# Shaping a helical minibinder against dUTP diphosphatase

An exposed patch of β-strands asks a binder to do several kinds of chemistry at once. Its backbone groups can form hydrogen bonds, its nonpolar side chains offer surface to bury, and its charged ones are costly to take out of water without a partner. The site considered here, on dUTP diphosphatase, has all three.

The target sequence is: MKTRGFEVVKTENRKFAAETISLPLRGDKGSAGYDFFSNETVDIAPLKQHIFWTDVKSYMLEDEVLKVYIRSSVGIKKGLVLSNGTGIIDASYYNNPGNDGNIGIAIRNQSGENVRVEKGERIAQGIFEKYLLADEDNVANEARIGGVGSTGR

The starting 75-residue minibinder is: MSNYTVDELIWRAQDAETFYQLNPGRPEEAERRVEEALEALREYGATEEMIELARRSMKEGDYAAGDEVDRRLRQ

Modelled complex:
């Protein structure tokens, strides 16, 4: 029975079809986060962002979320941040018809200098968590196209 | 009249790109944000060619097109 994990997206939804995709891994048994790797080498100019497509999708229980954080190795040491702070990936994003659940990590260079990210570099980490709902939880849409938000089906 | 700096125009375009690319389930909102970023460029005085390059950058992930727009904005 599948509860939570990672898979490579379908070939037609891959951005790096020729690359061998590394599924996220914990750095050691004491780590809470699963490391995401860059599939490309890119130079990011000051104040510019780049979307790092992982070609990885994540499944989880409907009351769980995968939260994505910048790794200190690129955040503190290189001045890179997630463009939207903390990434939120919920169960409905998996297998969405728009991109099959392909996780994209938008990273902005807030330093004053060019920053290079190398192929294979660990750029972000994800942590699975359970989440709670507010009283009188009113859902805007019963179902969504393209993997946004709620798993309310 | 434009109240935008070049840096602000670049940031608005990148924010629209991020939303467009990472929210395939919200196409109407994604299109709206792209158009708002393009309108800011028009108010600044961007040419129609720059508008089409910026649109391609945001909707298709064409980084070379976006870099060209940014280069022209800084001239």
């Amino acid at each position: 029975m599948k509860t939570r994990g990672f898979e490579v997206v379908k070939t037609e939804n891959r951005k790096f079809a020729a690359e061998t995709i590394s599924l996220p891994l914990r750095g050691d048994k004491g780590s809470a986060g699963y490391d995401f790797f860059s599939n490309e080498t890119v130079d990011i100019a000051p104040l510019k962002q780049h979307i790092f497509w992982t070609d990885v999708k994540s499944y989880m229980l409907e009351d769980e979320v995968l939260k994505v954080y910048i790794r200190s190795s690129v955040g503190i040491k290189k001045g890179l941040v997630l463009s939207n702070g903390t990434g939120i990936i919920d169960a409905s994003y998996y297998n969405n018809p728009g991109n099959d659940g392909n996780i994209g990590i938008a990273i902005r260079n807030q330093s004053g200098e060019n920053v290079r990210v190398e192929k294979g570099e660990r750029i972000a980490q994800g942590i699975f968590e359970k989440y709670l709902l507010a009283d009188e939880d009113n859902v805007a849409n019963e179902a969504r196209i393209g993997g946004v938000g709620s798993t309310g089906r | 009249m434009s109240n935008y700096t070049v840096d602000e125009l670049i940031w608005r375009a990148q924010d629209a790109e991020t939303f467009y690319q990472l929210n395939p389930g919200r196409p109407e909102e994604a299109e709206r944000r792209v158009e708002e970023a393009l309108e800011a460029l028009r108010e600044y005085g961007a040419t129609e060619e720059m508008i089409e390059l910026a649109r391609r950058s945001m909707k298709e992930g064409d980084y070379a097109a976006g870099d060209e727009v940014d280069r022209r904005l800084r001239q």

All structures and binding effects described here come from computation, not measurement.

At the start, the binder's helix 1 lies across target K48, Q49, I51 and W53, and the following loop reaches target Y93. Helix 4 meets target K48, H50 and I51. Each design applies one or two swaps to the parent sequence, meaning the best binder so far, and replaces it only if predicted to be better. Swaps always name binder residues.

## Design 1: R26K

R26K exchanges one positive side chain for another at a loop position with no lasting target contact. By the model, the design is about as likely to bind as the parent sequence, which stays. K26 only grazes target R144, probably too lightly to matter.

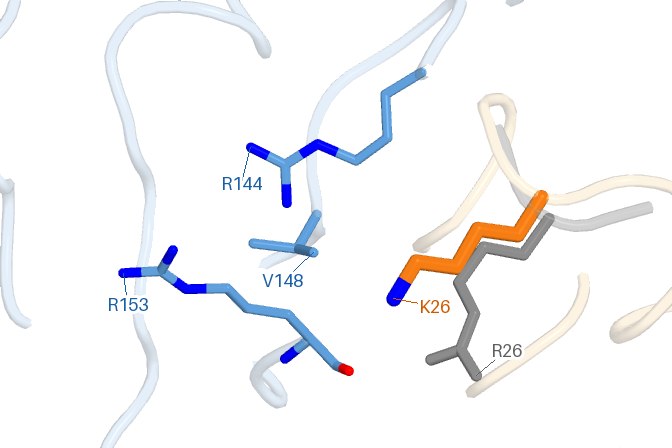
R26K is shown with the old side chain in gray, the new one in orange, and target R144, V148 and R153 in blue. Here and below, any dashes link polar atoms that lie close in one sampled model; the discussion ignores those that don't recur across predictions.

## Design 2: I10G and D67V

I10G removes a helix 1 side chain that brushes target K48, while D67V replaces a helix 4 aspartate salt-bridged to the same lysine. The model finds this design far less likely to bind, and it is dropped. No reliable bound arrangement emerges. Valine cannot pair with a charge and glycine tends to destabilize helices, so either swap could be responsible.

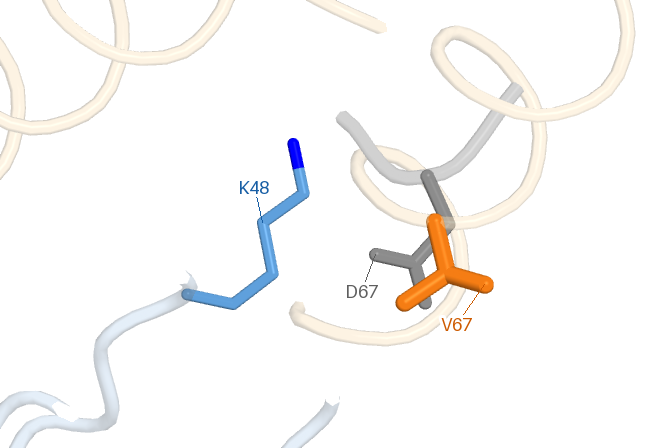
D67V is shown with target K48.

## Design 3: G66F

G66F adds an aromatic ring to helix 4, where glycine makes only slight contact with target K48. The predicted likelihood of binding is essentially unchanged, so G66 stays. The ring does rest against the lysine, but extra covering from this position apparently adds little.

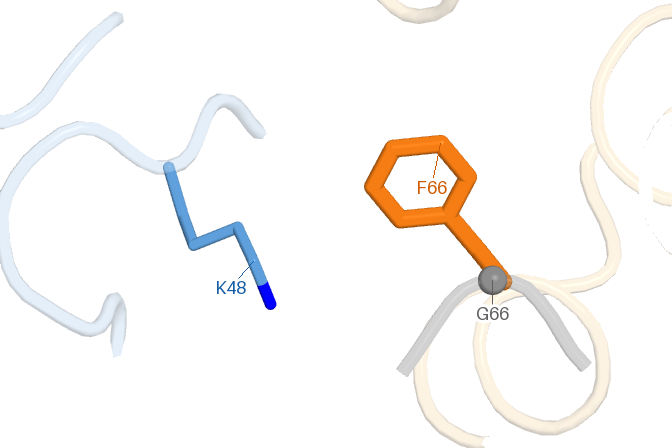
G66F appears beside target K48.

## Design 4: Q14Y and N23F

Q14Y replaces a helix 1 glutamine that lies against target K48 and Q49 and hydrogen-bonds to target Q49 and R108. N23F changes a loop residue that skims target V148. Together they make binding much less likely, by the model, and are discarded.

Y14 keeps the packing and the bond from its own backbone to Q49, but loses the side-chain bonds to R108 and the Q49 backbone. F23 finds no steady partner. Binder W11 now meets target Q110, and binder D15 pairs with target R108, evidently without compensating. This design alone cannot assign the loss to either swap.

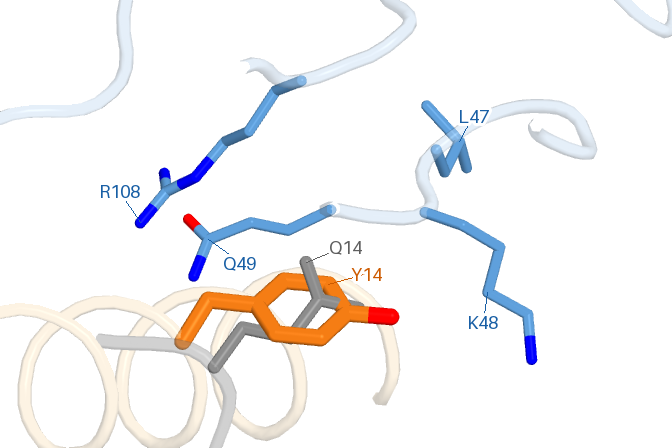
Q14Y is shown among target L47, K48, Q49 and R108.

## Design 5: Q14Y

Q14Y now comes alone, replacing the same glutamine at target K48, Q49 and R108. The model rates binding about as likely as before, and the parent sequence stands. Tyrosine again keeps the packing and backbone bond while giving up the side-chain bonds, which therefore seem dispensable here. By inference, the loss in design 4 comes from N23F or from the combination.

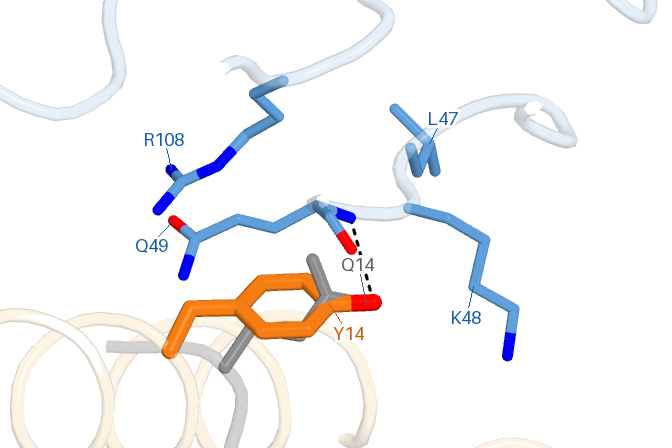
The single swap Q14Y is shown with target L47, K48, Q49 and R108.

## Design 6: I10Q and E17Q

I10Q and E17Q put glutamines on helix 1, where I10 brushes target K48 and E17 rests on target I51. This design is more likely to bind, by the model, and becomes the parent sequence.

Q10 packs against K48 and hydrogen-bonds to the backbone of target L47. Q17 keeps the I51 contact and adds a hydrogen bond to target Q49. An amide can donate hydrogen bonds, unlike a carboxylate, and is cheaper to bury beside isoleucine. That may explain part of the gain, though neither swap is tested alone.

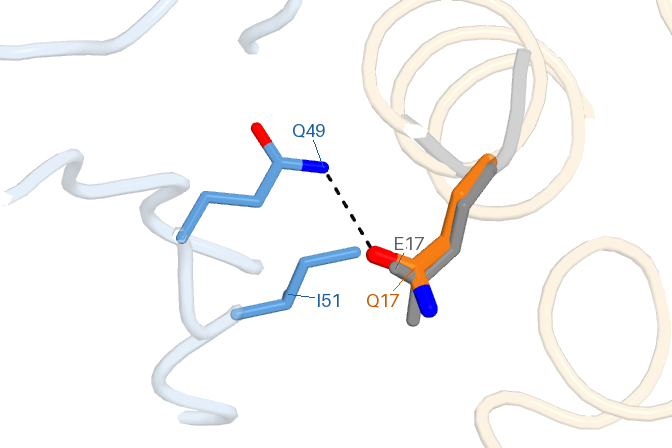
E17Q is shown with target Q49 and I51.

## Design 7: Y4F

Y4F removes the hydroxyl from a loop tyrosine that has no regular contact with the target. Modelled binding is about equally likely, and Y4 is retained. Phenylalanine also stays off the interface, which probably explains the indifference.

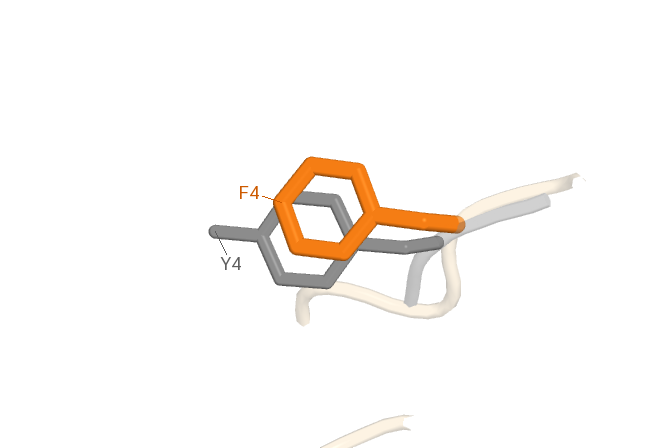
Y4F is shown with no target residue near enough to draw.

## Design 8: D15T and L22K

On helix 1, D15T changes a residue that lightly touches target N84, and L22K replaces a leucine seated against target W53 and G104. Binding becomes far less likely in the model, so neither is kept. The binder can no longer be placed with confidence. Putting a charge on a nonpolar patch is a plausible cause, but threonine, a poor helix former, may contribute.

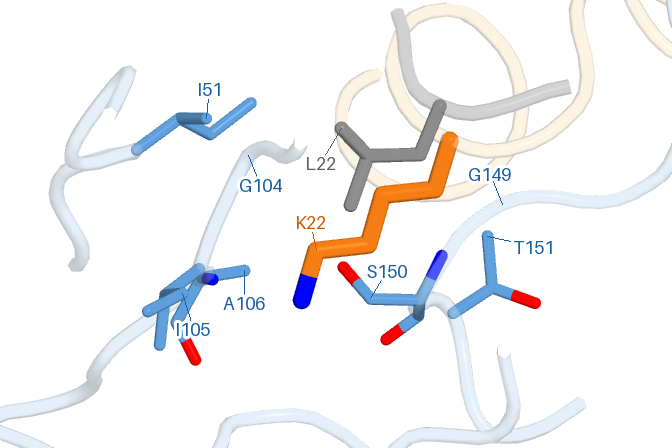
L22K, overlaid on the parent sequence's pose, is shown with target residues including I51, G104 and A106.

## Design 9: Q14N and Y63F

Q14N shortens a side chain that now hydrogen-bonds to the backbone of target L47 and Q49. Y63F alters a helix 4 tyrosine that lies on target H50 and bonds to the backbone of target I51. The pair is much less likely to bind, by the model, and is set aside.

N14 still touches Q49 but loses both bonds to the target backbone. F63 packs against H50 and I51 with no hydroxyl to donate, and binder Q10 loses its packing on target K48. The lost hydrogen bonds are a likely cause, with each swap's share unknown.

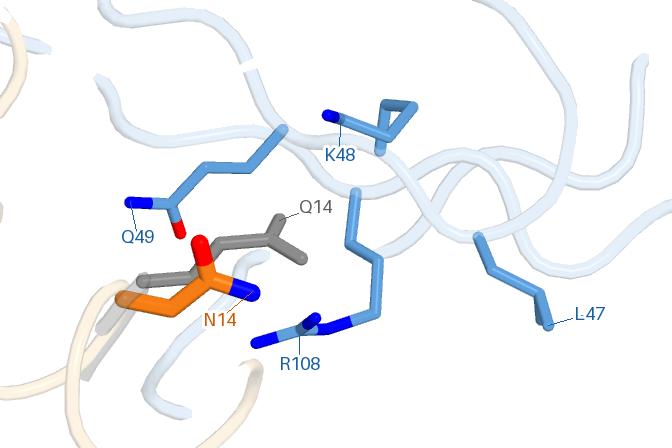
Q14N is shown with target L47, K48, Q49 and R108.

## Design 10: Y63W and D70Y

Y63W enlarges the ring that meets target H50 and I51, and D70Y replaces a helix 4 aspartate salt-bridged to target K48. By the model, the result is far less likely to bind, and the parent sequence remains. There is no trustworthy pose to inspect. Two bulky rings may crowd the interface while removing a hydroxyl and a charge that both had partners.

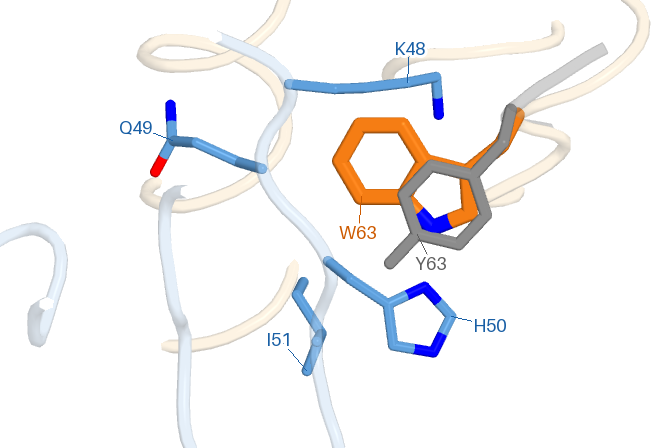
Y63W is shown with target K48, Q49, H50 and I51.

## Design 11: Q10L and W11L

Q10L replaces the glutamine that touches target K48 and bonds to the target L47 backbone. W11L replaces a tryptophan that just reaches target R108. The model judges this design more likely to bind, and both leucines enter the parent sequence.

L10 nestles against L47 and K48, and L11 against R108. Lysine and arginine have hydrocarbon stems that leucine can cover, and leucine also suits a helix. These advantages may jointly outweigh the loss of Q10's hydrogen bond and of binder Q14's bond to the target Q49 backbone.

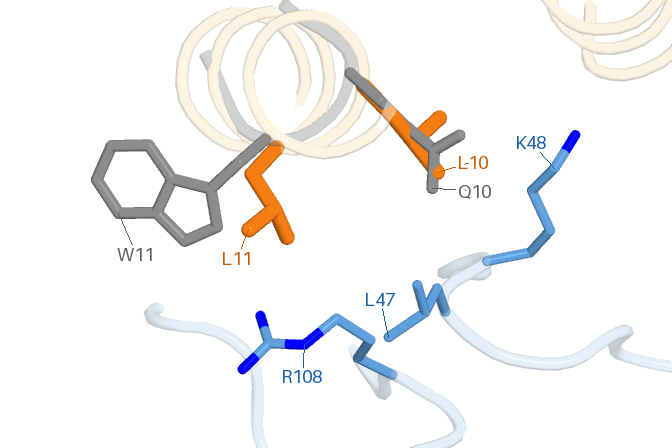
Q10L and W11L are shown with target L47, K48 and R108.

## Design 12: A13S

A13S adds a hydroxyl at a helix 1 position with no persistent target contact. Binding is predicted to be more likely, and the swap is carried forward.

S13 has no steady target contact either, so its own contacts do not explain the gain. However, binder Q14 regains its bond to the target Q49 backbone, and binder T18 now meets target A106. A subtle shift in how the helix sits is one possibility.

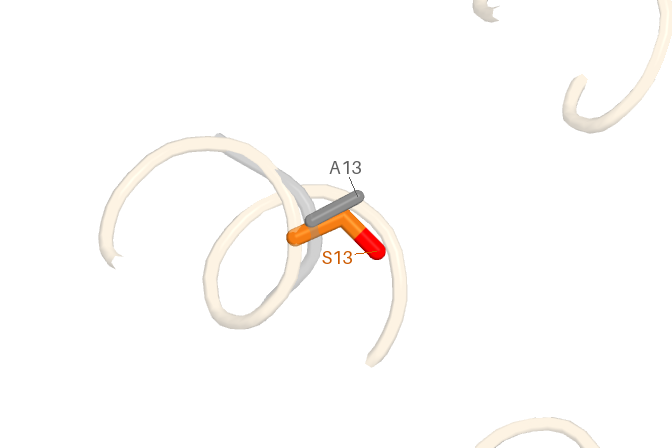
A13S is shown with no target residue within drawing range.

## Design 13: P24A and D70S

P24A replaces the loop proline resting on target Y93 and G98. D70S replaces an aspartate that both packs against target K48 and pairs with its charge. The model makes this design far less likely to bind, and it goes no further.

A24 merely skims target N96, G98 and I145, while S70 offers K48 a neutral hydrogen bond. Binder D7 and L10 come away from target L47, although binder Q14 and D15 engage target R108. A looser loop and a lost charge pair could both contribute.

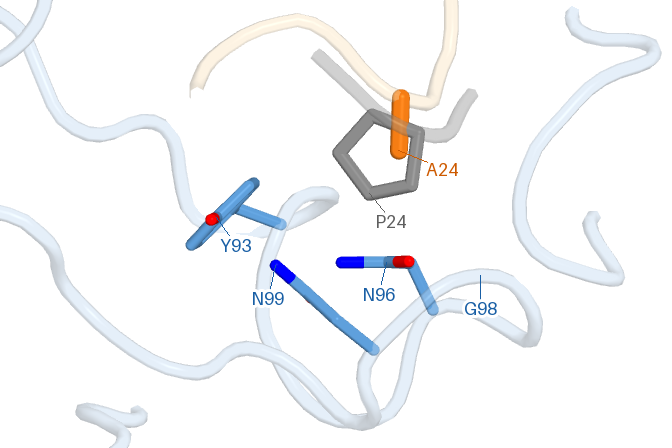
P24A is shown with target Y93, N96, G98 and N99.

## Design 14: D70E

D70E lengthens the acid paired with target K48 by one methylene group. This design is less likely to bind, by the model, so D70 stays.

E70 keeps the salt bridge but not the packing. Binder L10 loses its packing on target L47 and K48, Q14 trades its bond to the target Q49 backbone for one to target R108, and binder D15 pairs with R108 too. Since charge is conserved, reach appears to matter, perhaps by setting where K48 lies between the helices.

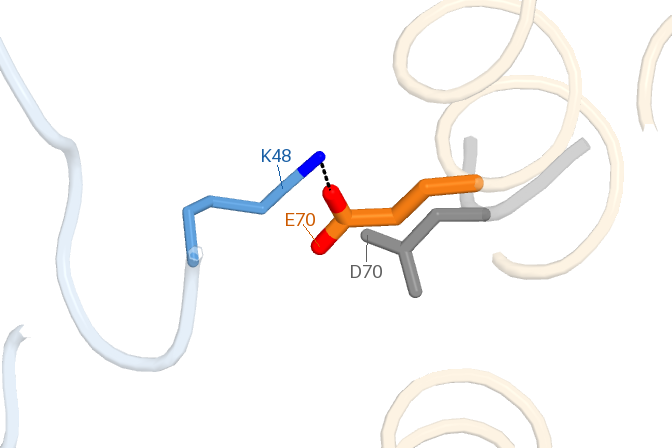
D70E is shown with target K48.

## Design 15: L22F and E31Q

L22F enlarges the leucine on target W53 and G104, and E31Q neutralizes a helix 2 residue outside the interface. The model finds binding less likely, and neither swap is adopted.

F22 additionally touches target I51 and A106, yet binder T18 loses A106, and binder Q14 loses its packing on target K48 and its bond to the target Q49 backbone. The ring may gain contact by displacing the rest of the helix, though an effect of E31Q cannot be excluded.

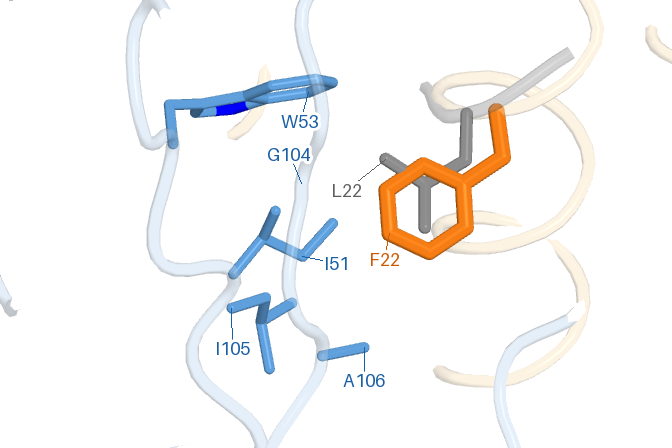
L22F is shown with target I51, W53, G104, I105 and A106.

## Design 16: L22Y and D70G

L22Y replaces the same leucine at target W53 and G104, while D70G deletes a side chain paired with target K48. Predicted binding is far less likely, leaving the parent sequence in place. The model settles on no convincing complex. Crowding at position 22, a missing salt bridge and a more flexible helix 4 are all possible causes.

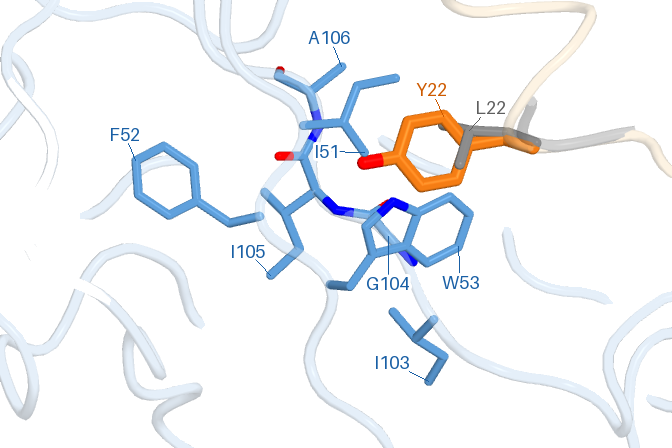
L22Y, overlaid on the parent sequence's pose, is shown with target residues including I51, W53, G104 and A106.

## Design 17: P24R

P24R puts a long, charged side chain in place of the proline on target Y93 and G98. By the model, it is less likely to bind, and proline is retained.

R24 makes only glancing contact with target Y93, N96 and I145. Binder T18 and Q21 also lose their packing on target A106 and W53, respectively. Proline's compact ring probably both fits this surface and steadies the end of helix 1.

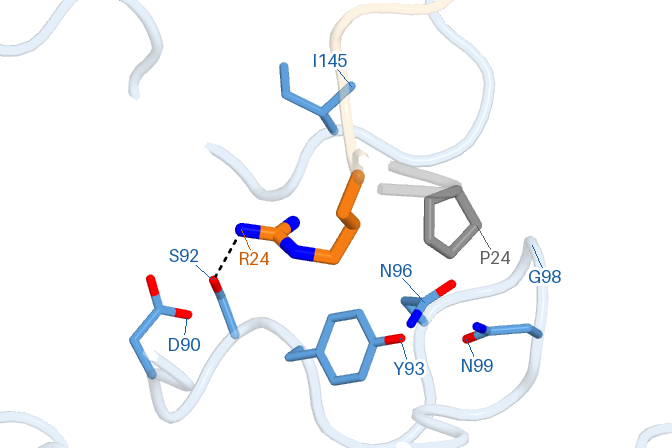
P24R is shown with target residues including Y93, N96, G98 and I145.

## Design 18: T18L and Y63Q

T18L replaces a threonine that hydrogen-bonds to target Q49 and touches target A106. Y63Q replaces the tyrosine at target H50 and I51. The design comes out much less likely to bind in the model and is dropped.

L18 lies against target N84 and A106 but cannot bond to Q49. Q63 bonds to the Q49 backbone instead of that of I51 and no longer covers H50. The new contacts appear to be poor substitutes at one or both positions.

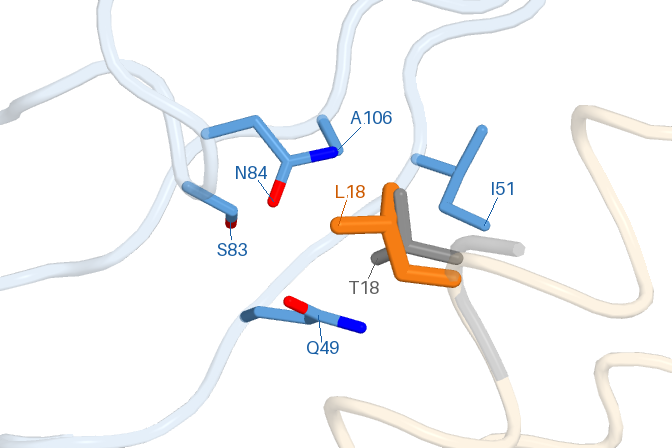
T18L is shown with target Q49, I51, S83, N84 and A106.

## Design 19: L11Y and Y63F

L11Y changes the leucine against target R108, and Y63F removes the hydroxyl bonded to the target I51 backbone. Binding is far less likely, by the model, and the parent sequence is unchanged.

Y11 still meets R108, and F63 packs against target H50 and I51 without the bond. Binder D7 and T18 lose packing on target L47 and A106, and Q14 loses its bond to the target Q49 backbone. Y63F is shared with design 9, which casts suspicion on the missing hydroxyl without isolating it.

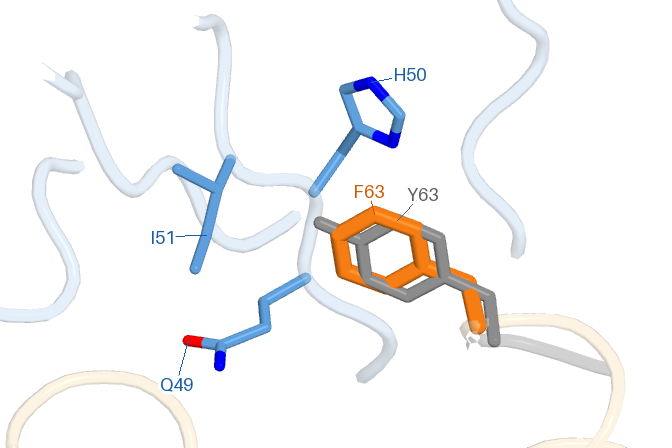
Y63F is shown with target Q49, H50 and I51.

## What this target wants from a binder

The best overall is design 12, which differs from the start by I10L, W11L, A13S and E17Q. By the model, it is far more likely to bind than the starting binder, and its interface is predicted with confidence.

Its sequence is: MSNYTVDELLLRSQDAQTFYQLNPGRPEEAERRVEEALEALREYGATEEMIELARRSMKEGDYAAGDEVDRRLRQ

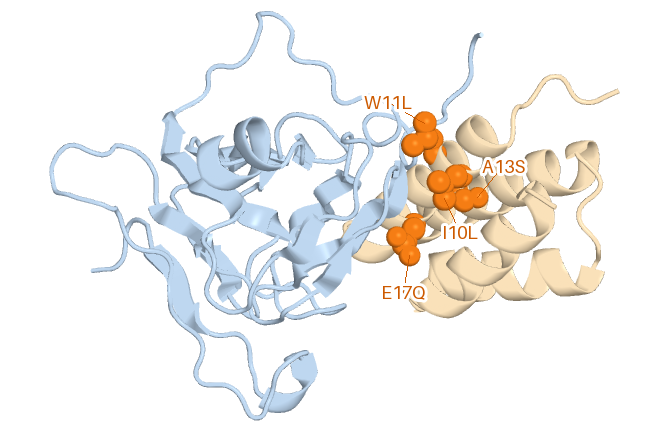
The final complex is shown with the target in pale blue, the binder in pale orange, and side chains that differ from the start as orange spheres.

The predictions favor a hydrogen-bonding center flanked by compact nonpolar side chains. In the center, binder Q14, Q17 and T18 bond to target Q49, although tyrosine is tolerated at position 14 in the starting binder. On one side, leucines at 10 and 11 cover target L47, K48 and R108. On the other, binder Q21 and L22 meet target W53, and P24 fits target Y93 and G98. Serine at 13 seems to help indirectly.

On helix 4, the predictions favor tyrosine at 63, with its ring on target H50 and its hydroxyl at the target I51 backbone, and aspartates at 67 and 70 beside target K48. The evidence for positions 10, 11, 17, 18, 22, 63 and 67 comes only from paired swaps, so it is less direct.

The changes to avoid, by the model, are lengthening D70, removing either of these acids, replacing P24 or Y63, and putting a charge or an aromatic ring at 22. Added contact alone is a poor guide, because several designs gain a local interaction, lose others along helix 1, and are predicted to be less likely to bind.